# Swapping residues in a minibinder against a Helicobacter MPN domain-containing protein

The target was an MPN domain-containing protein from an unclassified Helicobacter.

Target sequence, possibly one domain of the protein: MIYLNQLLYEELIAYAKFHSPNECCGYLLGKQESDEQNHIKEIFKIQNIHQNSEHFFMLSPQGQLDSLQRAKKQNLEIVGIFHSHPFSKPYPSEEDLKYFYDSRQSYCIITLIPIPKIVSFRIKETKVYEEKIKI

Starting minibinder sequence: MTIEEQIAALKAERQEVESKQGEANMKRFAKLVAAGDKNLEAGFAKMMKDFNPEQAKVDKLQAQIEELEAQL

A model of the two together, with the target as the first chain:
């Protein structure tokens, strides 16, 4: 289960809309109450540096380092990663799954069609499971 | 052949190297986070600084591009 309050949920949607048609991305900072419970406290936005950014995402290395610095300063952990699929289904692609393997991480995907929404996933033994979002 | 064509080829090569660098860095980061090391910031910064051979290739290609662009 991922705890993502209304303000953070709306922040993610707005960020995805701002960058559309390009994919946006970043990390979810918060607290891991258990292996199954992630409480999101902050959205850390990172530039998508992928050359084909309408269809793929790639986090800048400086943004990754900055996320660790921010998490340390705020006494938070990296508990998830997000990116957007502005015009496609909110489901991890094969390319996304190259980076999604830690069962303790929440993997959020934002779509803007047919209506803006966020879906969260967990990866367990290479299988994708939809994760319940508590707002 | 042309200077413009040589520049385009070097830019394509730089782009390929930058893509491999980005992929490698995302994997390194994911591995550090999964390991749960309390010194993640220092570990990732050190890996970026001391163990990033792709950056040397990018820098060399960038210098070659700049040299050719100066001839235009």
């Amino acid at each position: 289960m991922i705890y993502l309050n209304q303000l953070l949920y709306e922040e993610l949607i707005a960020y995805a809309k701002f960058h559309s048609p390009n994919e946006c991305c970043g990390y979810l900072l918060g607290k891991q109450e258990s292996d199954e419970q992630n409480h999101i406290k902050e959205i850390f936005k990172i530039q998508n540096i992928h050359q084909n950014s309408e269809h793929f995402f790639m986090l800048s290395p400086q943004g990754q380092l900055d996320s660790l610095q921010r998490a340390k300063k705020q006494n938070l952990e990296i508990v998830g990663i997000f990116h957007s699929h502005p015009f496609s289904k909110p489901y991890p692609s094969e390319e996304d799954l190259k980076y999604f393997y830690d069962s303790r991480q929440s993997y959020c995907i934002i779509t803007l069609i047919p209506i803006p929404k966020i879906v969260s996933f967990r990866i367990k033994e290479t299988k994708v499971y939809e994760e319940k979002i508590k707002i | 052949m042309t200077i413009e064509e040589q520049i385009a080829a070097l830019k394509a090569e730089r782009q390929e190297v930058e893509s491999k660098q980005g992929e490698a860095n995302m994997k390194r980061f994911a591995k550090l986070v999964a390991a749960g090391d309390k010194n993640l910031e220092a570990g990732f910064a050190k890996m970026m600084k001391d163990f990033n051979p792709e950056q040397a290739k990018v820098d060399k290609l960038q210098a070659q591009i700049e040299e050719l662009e100066a001839q235009l």

All structures and binding outcomes here came from a prediction model, and none was measured.

## G22N

The first variant carried G22N in the binder's first helix, and predicted affinity rose sharply. Glycine had only grazed the target's M58. Asparagine rested against target residues M58 and Y99 and hydrogen-bonded to both Y99 and the backbone of F57.

A short amide side chain probably suited this spot because it could fill space while pairing with polar groups. The binder also shifted, and its S19 gained hydrogen bonds to the target's E95 and K98, so some benefit may have been indirect. This became the working design.

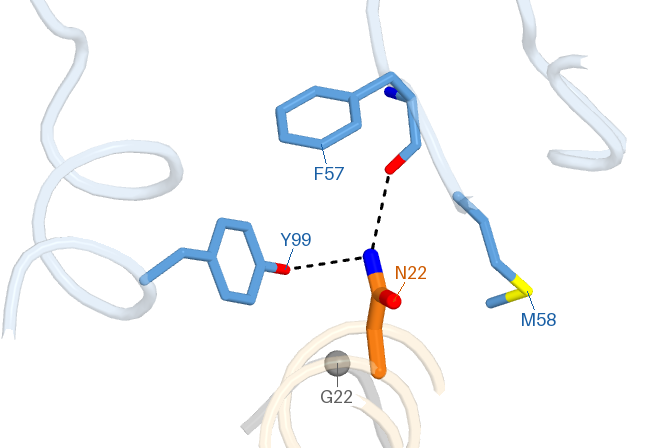
G22N by target residues F57, M58 and Y99, with the old binder laid onto the new pose; the old side chain is gray, the new one orange and the target's residues blue. Each close-up shows one of several predicted models, with close polar atoms joined by dashes; some don't hold up in repeat predictions, and the text doesn't count them.

## E18Q, E23L and L40I

Adding E18Q, E23L and L40I brought a large predicted gain. In the first helix, E18 had lain against the target's H50 and M58, whereas Q18 hydrogen-bonded to H50 and the backbone of Q51. Glutamine can donate hydrogen bonds, which charged glutamate cannot.

L23 kept its predecessor's contact with the target's Y99 but offered the ring a greasy surface. In the second helix, I40 settled against the target's L65 and L68, where leucine had made little contact. Any of these could have helped, and all three swaps were carried forward.

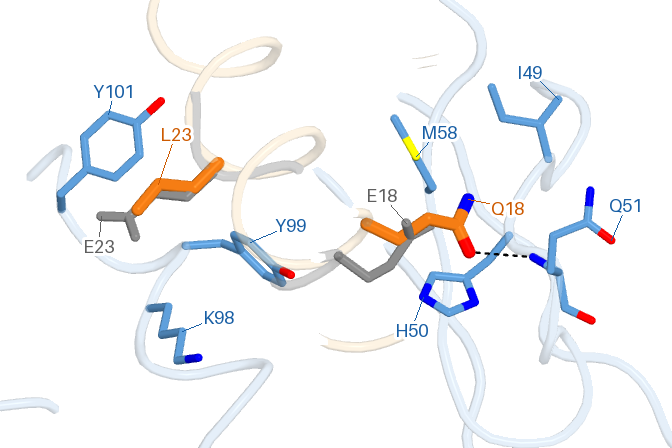
E18Q and E23L, with target residues including H50, Q51, M58 and Y99.

## Q15H, F44R and M47G

Predicted affinity fell steeply with Q15H, F44R and M47G. H15 stayed against the target's F56 and added a hydrogen bond to E95. In the second helix, R44 traded phenylalanine's contacts with target P61 and L65 for a hydrogen bond to the L65 backbone and a salt bridge with D66, while G47 lost methionine's hold on P61. The new polar links apparently could not replace the lost nonpolar cover, and the swaps were dropped.

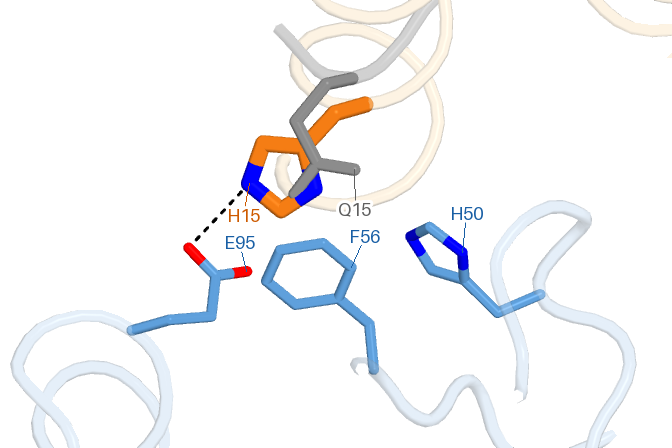
Q15H beside the target's H50, F56 and E95.

## L23I, F29S and F44W

The combination of L23I, F29S and F44W produced a large predicted loss and was set aside. F29, on the first helix, had nestled among the target's Y27, Q64, L68 and I78, of which serine reached only L68. I23 still met the target's Y99, and W44 still met P61 and L65. Taking a ring out of a largely hydrophobic pocket was the likeliest cause, though that swap was not tested alone.

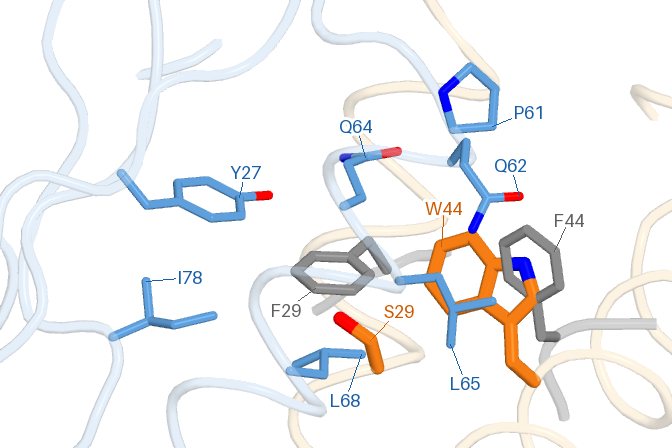
F29S and F44W, with target residues including Y27, P61, L65, L68 and I78.

## M47W

With the single swap M47W, predicted affinity fell a long way. Tryptophan kept methionine's contact with the target's P61 and also reached Q64. Elsewhere, however, binder Q21 parted from target M58, binder N25 lost its hydrogen bond to target Q64, and binder I40 left target L65. The bulky ring may have unsettled the surrounding fit in this sequence. The working design stayed as it was.

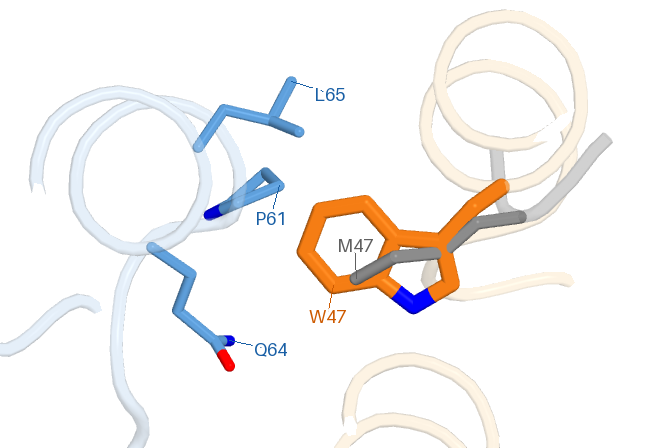
M47W next to the target's P61, Q64 and L65.

## N39E, M47W and D50E

Combining N39E, M47W and D50E in the second helix gave a predicted gain. W47 again touched the target's P61 and Q64, while positions 39 and 50 had no lasting target contact before or after. Binder Q15 gained a hydrogen bond to target H50, and binder I40 moved from target L65 to K72.

The contacts did not explain the reversal from M47W alone. The glutamates may have acted through charge or by favoring the helix, a reminder that a swap's value can depend on its company. All three joined the working design.

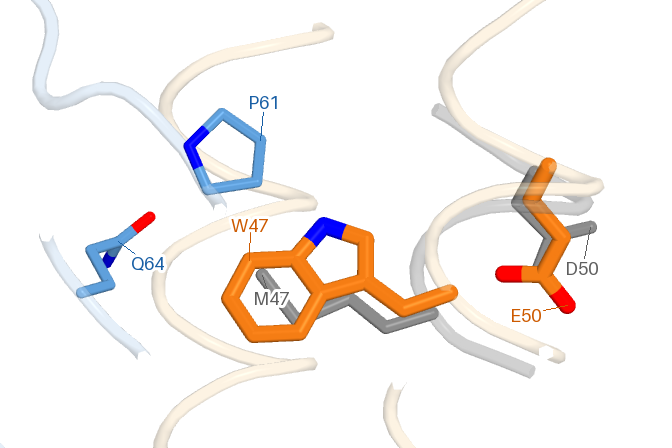
M47W and D50E, with the target's P61 and Q64.

## Q15Y, S19E and F44W

Predicted affinity held about level with Q15Y, S19E and F44W. Y15 leaned on the target's H50 and F56 but lacked glutamine's hydrogen bond to H50. Position 19 switched its hydrogen bonds from target E95 and K98 to H50 and Y99. W44 covered target P61, Q62 and L65 as phenylalanine had, suggesting that either ring could serve. The swaps were not kept.

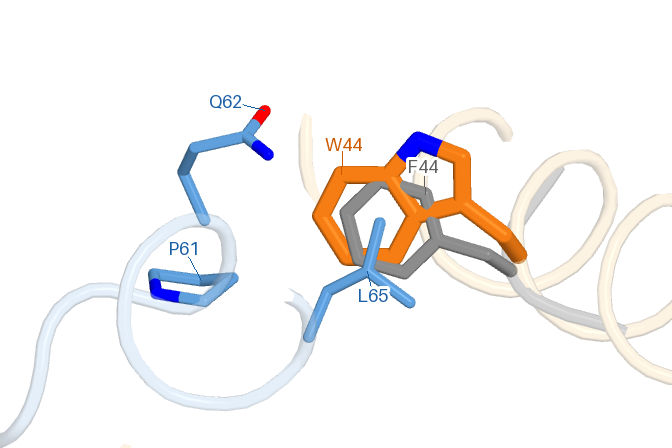
F44W by the target's P61, Q62 and L65.

## Q18E, N22G and F29L

A large predicted loss followed Q18E, N22G and F29L. The model could not place this variant reliably, so its contacts could not be read. The swaps removed the amides that had bonded to the target's H50, Q51 and F57, along with the ring beside Y27 and I78. Undoing the earlier G22N gain plausibly contributed, and the variant was discarded.

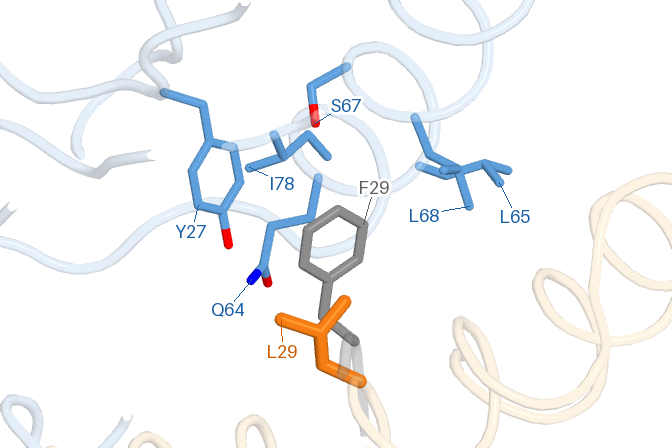
F29L, with the variant laid onto the earlier design's pose, among target residues including Y27, Q64, L68 and I78.

## Q15Y

On its own, Q15Y made little difference to predicted affinity. Tyrosine stayed against the target's F56 and hydrogen-bonded to E95 instead of H50. That looked like an even trade, and the working design kept glutamine.

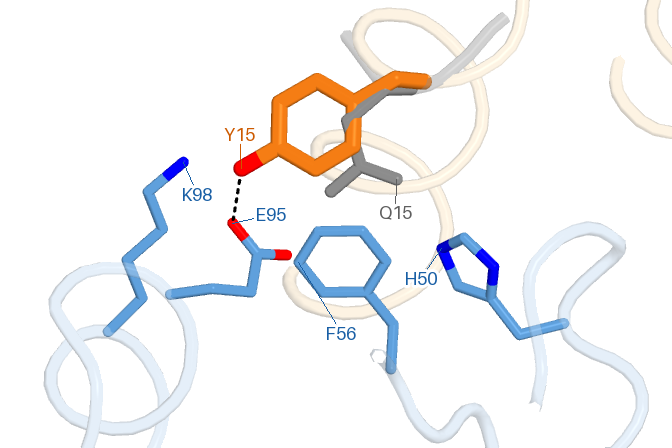
Q15Y with the target's H50, F56, E95 and K98.

## N22H, Q62K and A63K

The variant with N22H, Q62K and A63K roughly matched the working design in predicted affinity. Like asparagine, H22 bonded to the backbone of the target's F57 and lay against M58 and Y99, so histidine seemed able to do the same job. On the binder's second helix, K62 only brushed the target's Q51, where glutamine had sat more closely, and position 63 remained out of steady contact. Nothing was carried forward.

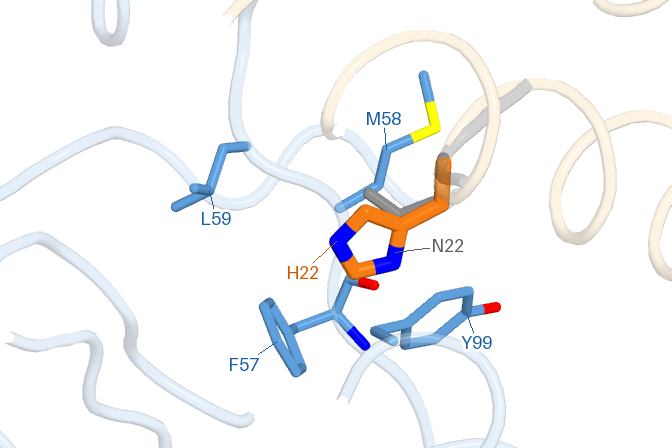
N22H among the target's F57, M58, L59 and Y99.

## Q15E, Q18V and V33I

Together, Q15E, Q18V and V33I made predicted affinity fall sharply. E15 retained contact with the target's F56 and I33 with L68, but neither E15 nor V18 hydrogen-bonded to target H50 as the glutamines had. Valine also gave up the bond to the target's Q51 backbone. Leaving this polar loop without those partners probably mattered, and the variant was rejected.

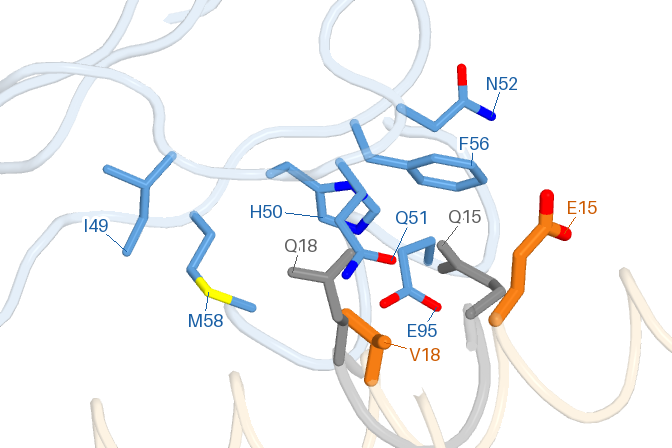
Q18V and Q15E, with target residues including H50, Q51 and F56.

## P53K

Swapping in P53K left predicted affinity essentially unchanged. Neither proline nor lysine at this second-helix position held a steady contact with the target. Some contacts came and went elsewhere with no evident net effect, and proline stayed.

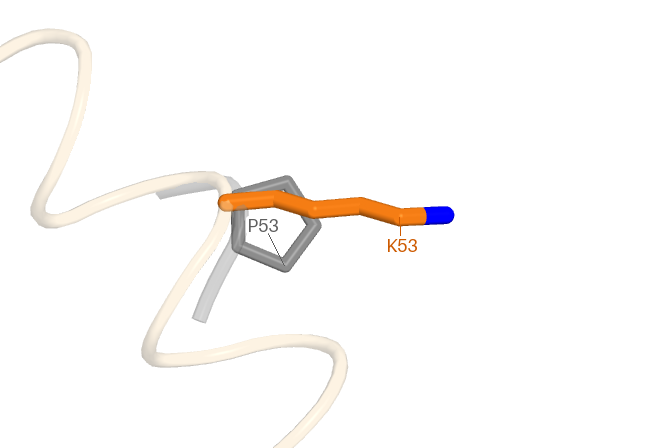
P53K, with no target residue near enough to draw.

## N22Y, N25R and F44V

N22Y, N25R and F44V led to a large predicted loss. Y22 bonded to the target's backbone at L59 instead of F57. R25 engaged target L59, P61 and Q64, which asparagine had only skimmed. Meanwhile V44 kept target L65 but lost P61 and Q62, and binder Q18 came away from target H50. The added contacts seemed to be worth less than those surrendered, so the working design stood.

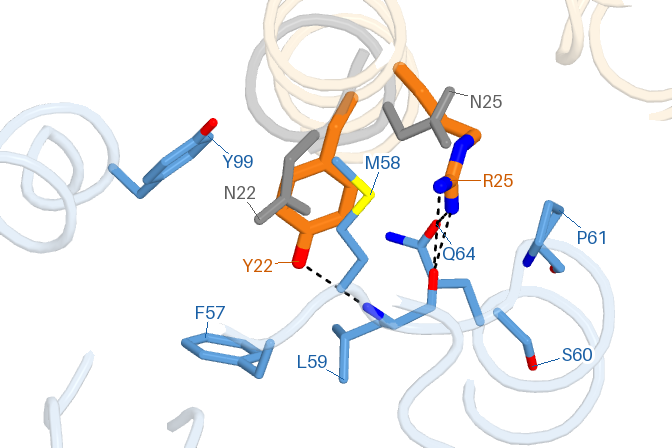
N22Y and N25R, with target residues including F57, L59, P61 and Q64.

## Q18L, F29Y and D37Y

Predicted affinity fell heavily under Q18L, F29Y and D37Y, and no trustworthy placement emerged. Leucine's side chain could not reproduce Q18's hydrogen bonds, and tyrosine could not replace D37's salt bridge with the target's K72. F29Y added a hydroxyl to a ring that had occupied mostly nonpolar surroundings. Each was a possible cause, and none was kept.

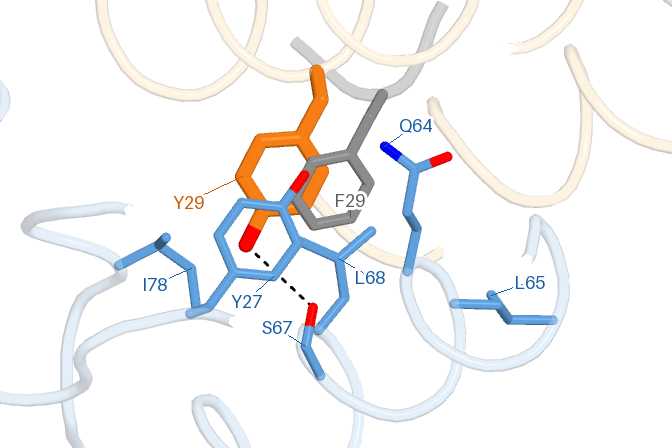
F29Y among target residues including Y27, Q64, L68 and I78.

## Q15I, S19F and F44W

With Q15I, S19F and F44W, there was no clear predicted gain or loss. I15 touched the target's N52 and F56 without bonding to H50. F19 replaced serine's hydrogen bonds by lying along target E95, K98 and Y99, and W44 remained on P61 and L65. Positions 15 and 19 thus appeared to accept nonpolar contact in place of hydrogen bonds. The working design was retained.

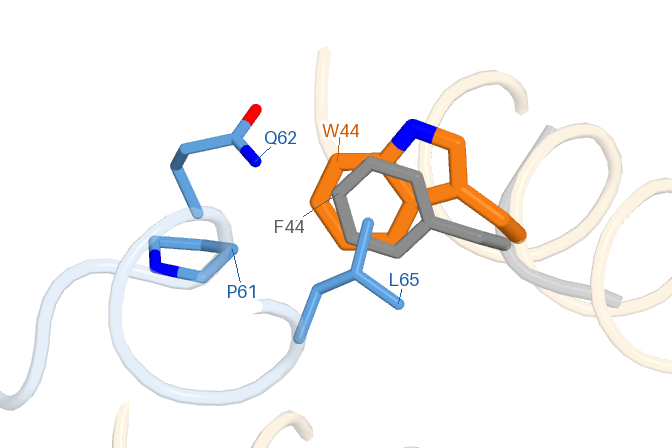
F44W alongside the target's P61, Q62 and L65.

## N22T, F29V and L32M

The swaps N22T, F29V and L32M resulted in a steep predicted loss. The binder shifted, with T22 bonding to the backbone of the target's L59 rather than F57. V29 reached only target I78 in the pocket phenylalanine had filled, while M32 preserved leucine's contact with target L68. An underfilled pocket could explain the result, as could the poorer fit of branched threonine and valine in a helix. The variant was dropped.

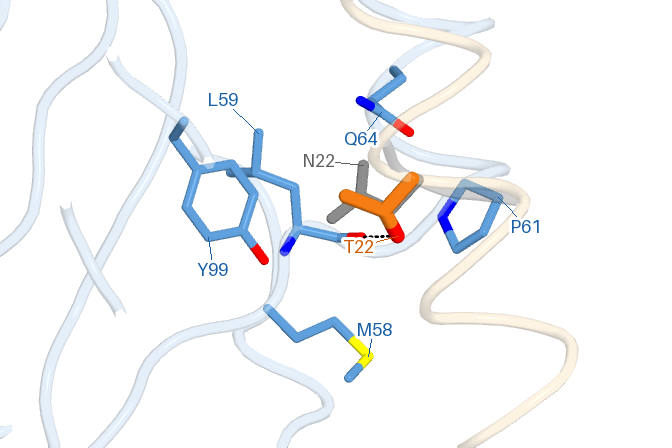
N22T, with the old binder laid onto the new pose, by target residues including M58, L59 and Q64.

## Q21G, L32Y and D37S

For Q21G, L32Y and D37S, predicted affinity fell far below that of the working design. G21 lost contact with the target's M58, Y32 no longer sat steadily on L68, and S37 could only graze K72, where aspartate had formed a salt bridge. Glycine may also have loosened the first helix. Since every swap removed an interaction, the blame could not be assigned, and all were left behind.

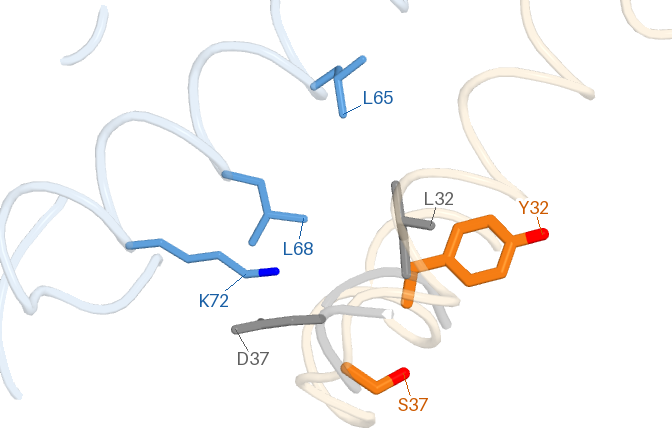
D37S and L32Y, with the target's L65, L68 and K72.

## S19E

Predicted affinity stayed about the same with S19E alone. Serine had hydrogen-bonded to the target's E95 and K98. Glutamate formed a salt bridge with K98 but also brought its negative charge close to E95. Attraction and repulsion may have cancelled, and serine remained.

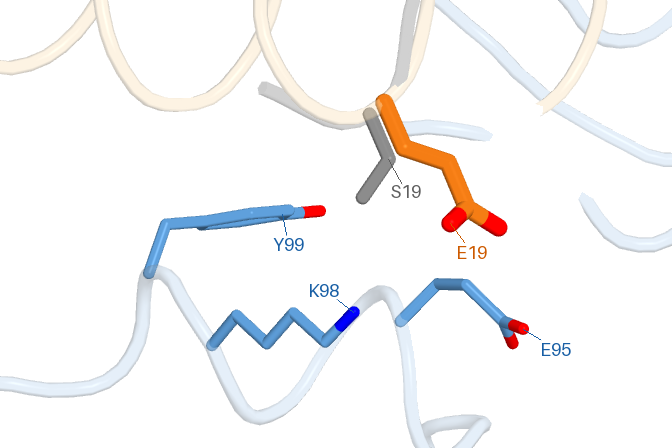
S19E near the target's E95, K98 and Y99.

## Q18A, L23F and L32A

Introducing Q18A, L23F and L32A gave a large predicted loss, with no dependable bound arrangement to inspect. The alanines trimmed side chains that had met the target's H50, Q51 and L68, and F23 added bulk where leucine had fitted against target Y99 and Y101. Lost contacts or crowding could have been responsible, and the swaps were not adopted.

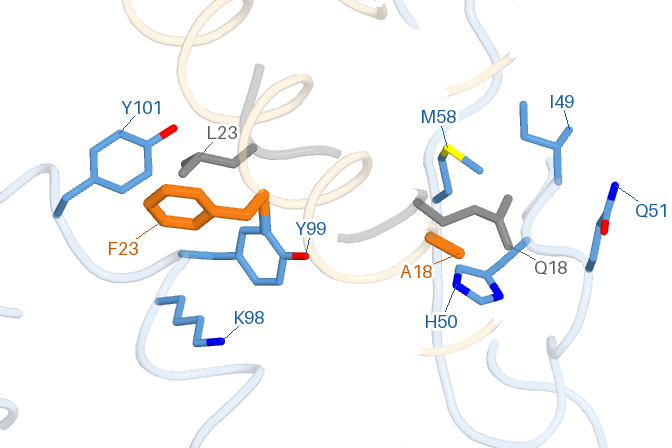
L23F and Q18A, with target residues including H50, Q51, Y99 and Y101.

## What this target wants from a binder

The best design carried E18Q, G22N, E23L, N39E, L40I, M47W and D50E. Its predicted affinity was far above that of the starting design, and its interface was modelled with confidence.

Final sequence: MTIEEQIAALKAERQEVQSKQNLANMKRFAKLVAAGDKEIEAGFAKWMKEFNPEQAKVDKLQAQIEELEAQL

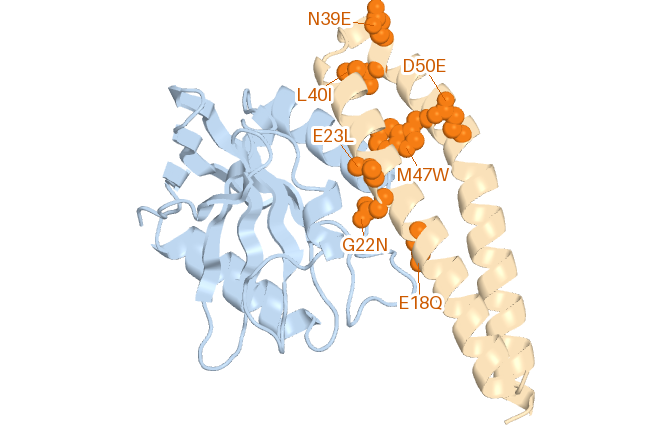
The whole final complex, with the target pale blue, the binder pale orange and side chains that differ from the start as orange spheres.

On the binder's first helix, the predictions favor side chains that hydrogen-bond to the target's loops. Position 22 has the clearest evidence, since asparagine alone gave a large predicted gain while reaching the backbone of the target's F57. Histidine appears to be an acceptable substitute. Glutamine is favored at binder position 18, facing target H50 and Q51.

The predictions also favor nonpolar cover: binder F29 in the target's Y27, Q64, L68 and I78 pocket, binder L23 against target Y99 and Y101, binder L32 on target L68, and an aromatic ring at binder position 44 over target P61 and L65. Binder D37 supplies a negative partner for target K72. These preferences, like that for Q18, are inferred from combined swaps. Binder M26 also sits centrally, against target F57, I81, Y99 and Y101, but was never varied.

Binder positions 15, 19 and 53 look tolerant, whereas W47 was favored only alongside E39 and E50. The predictions argue against shrinking the rings at 29 and 44, stripping the hydrogen-bonding groups from 18 and 22, or giving up hydrophobic contact in exchange for new polar links.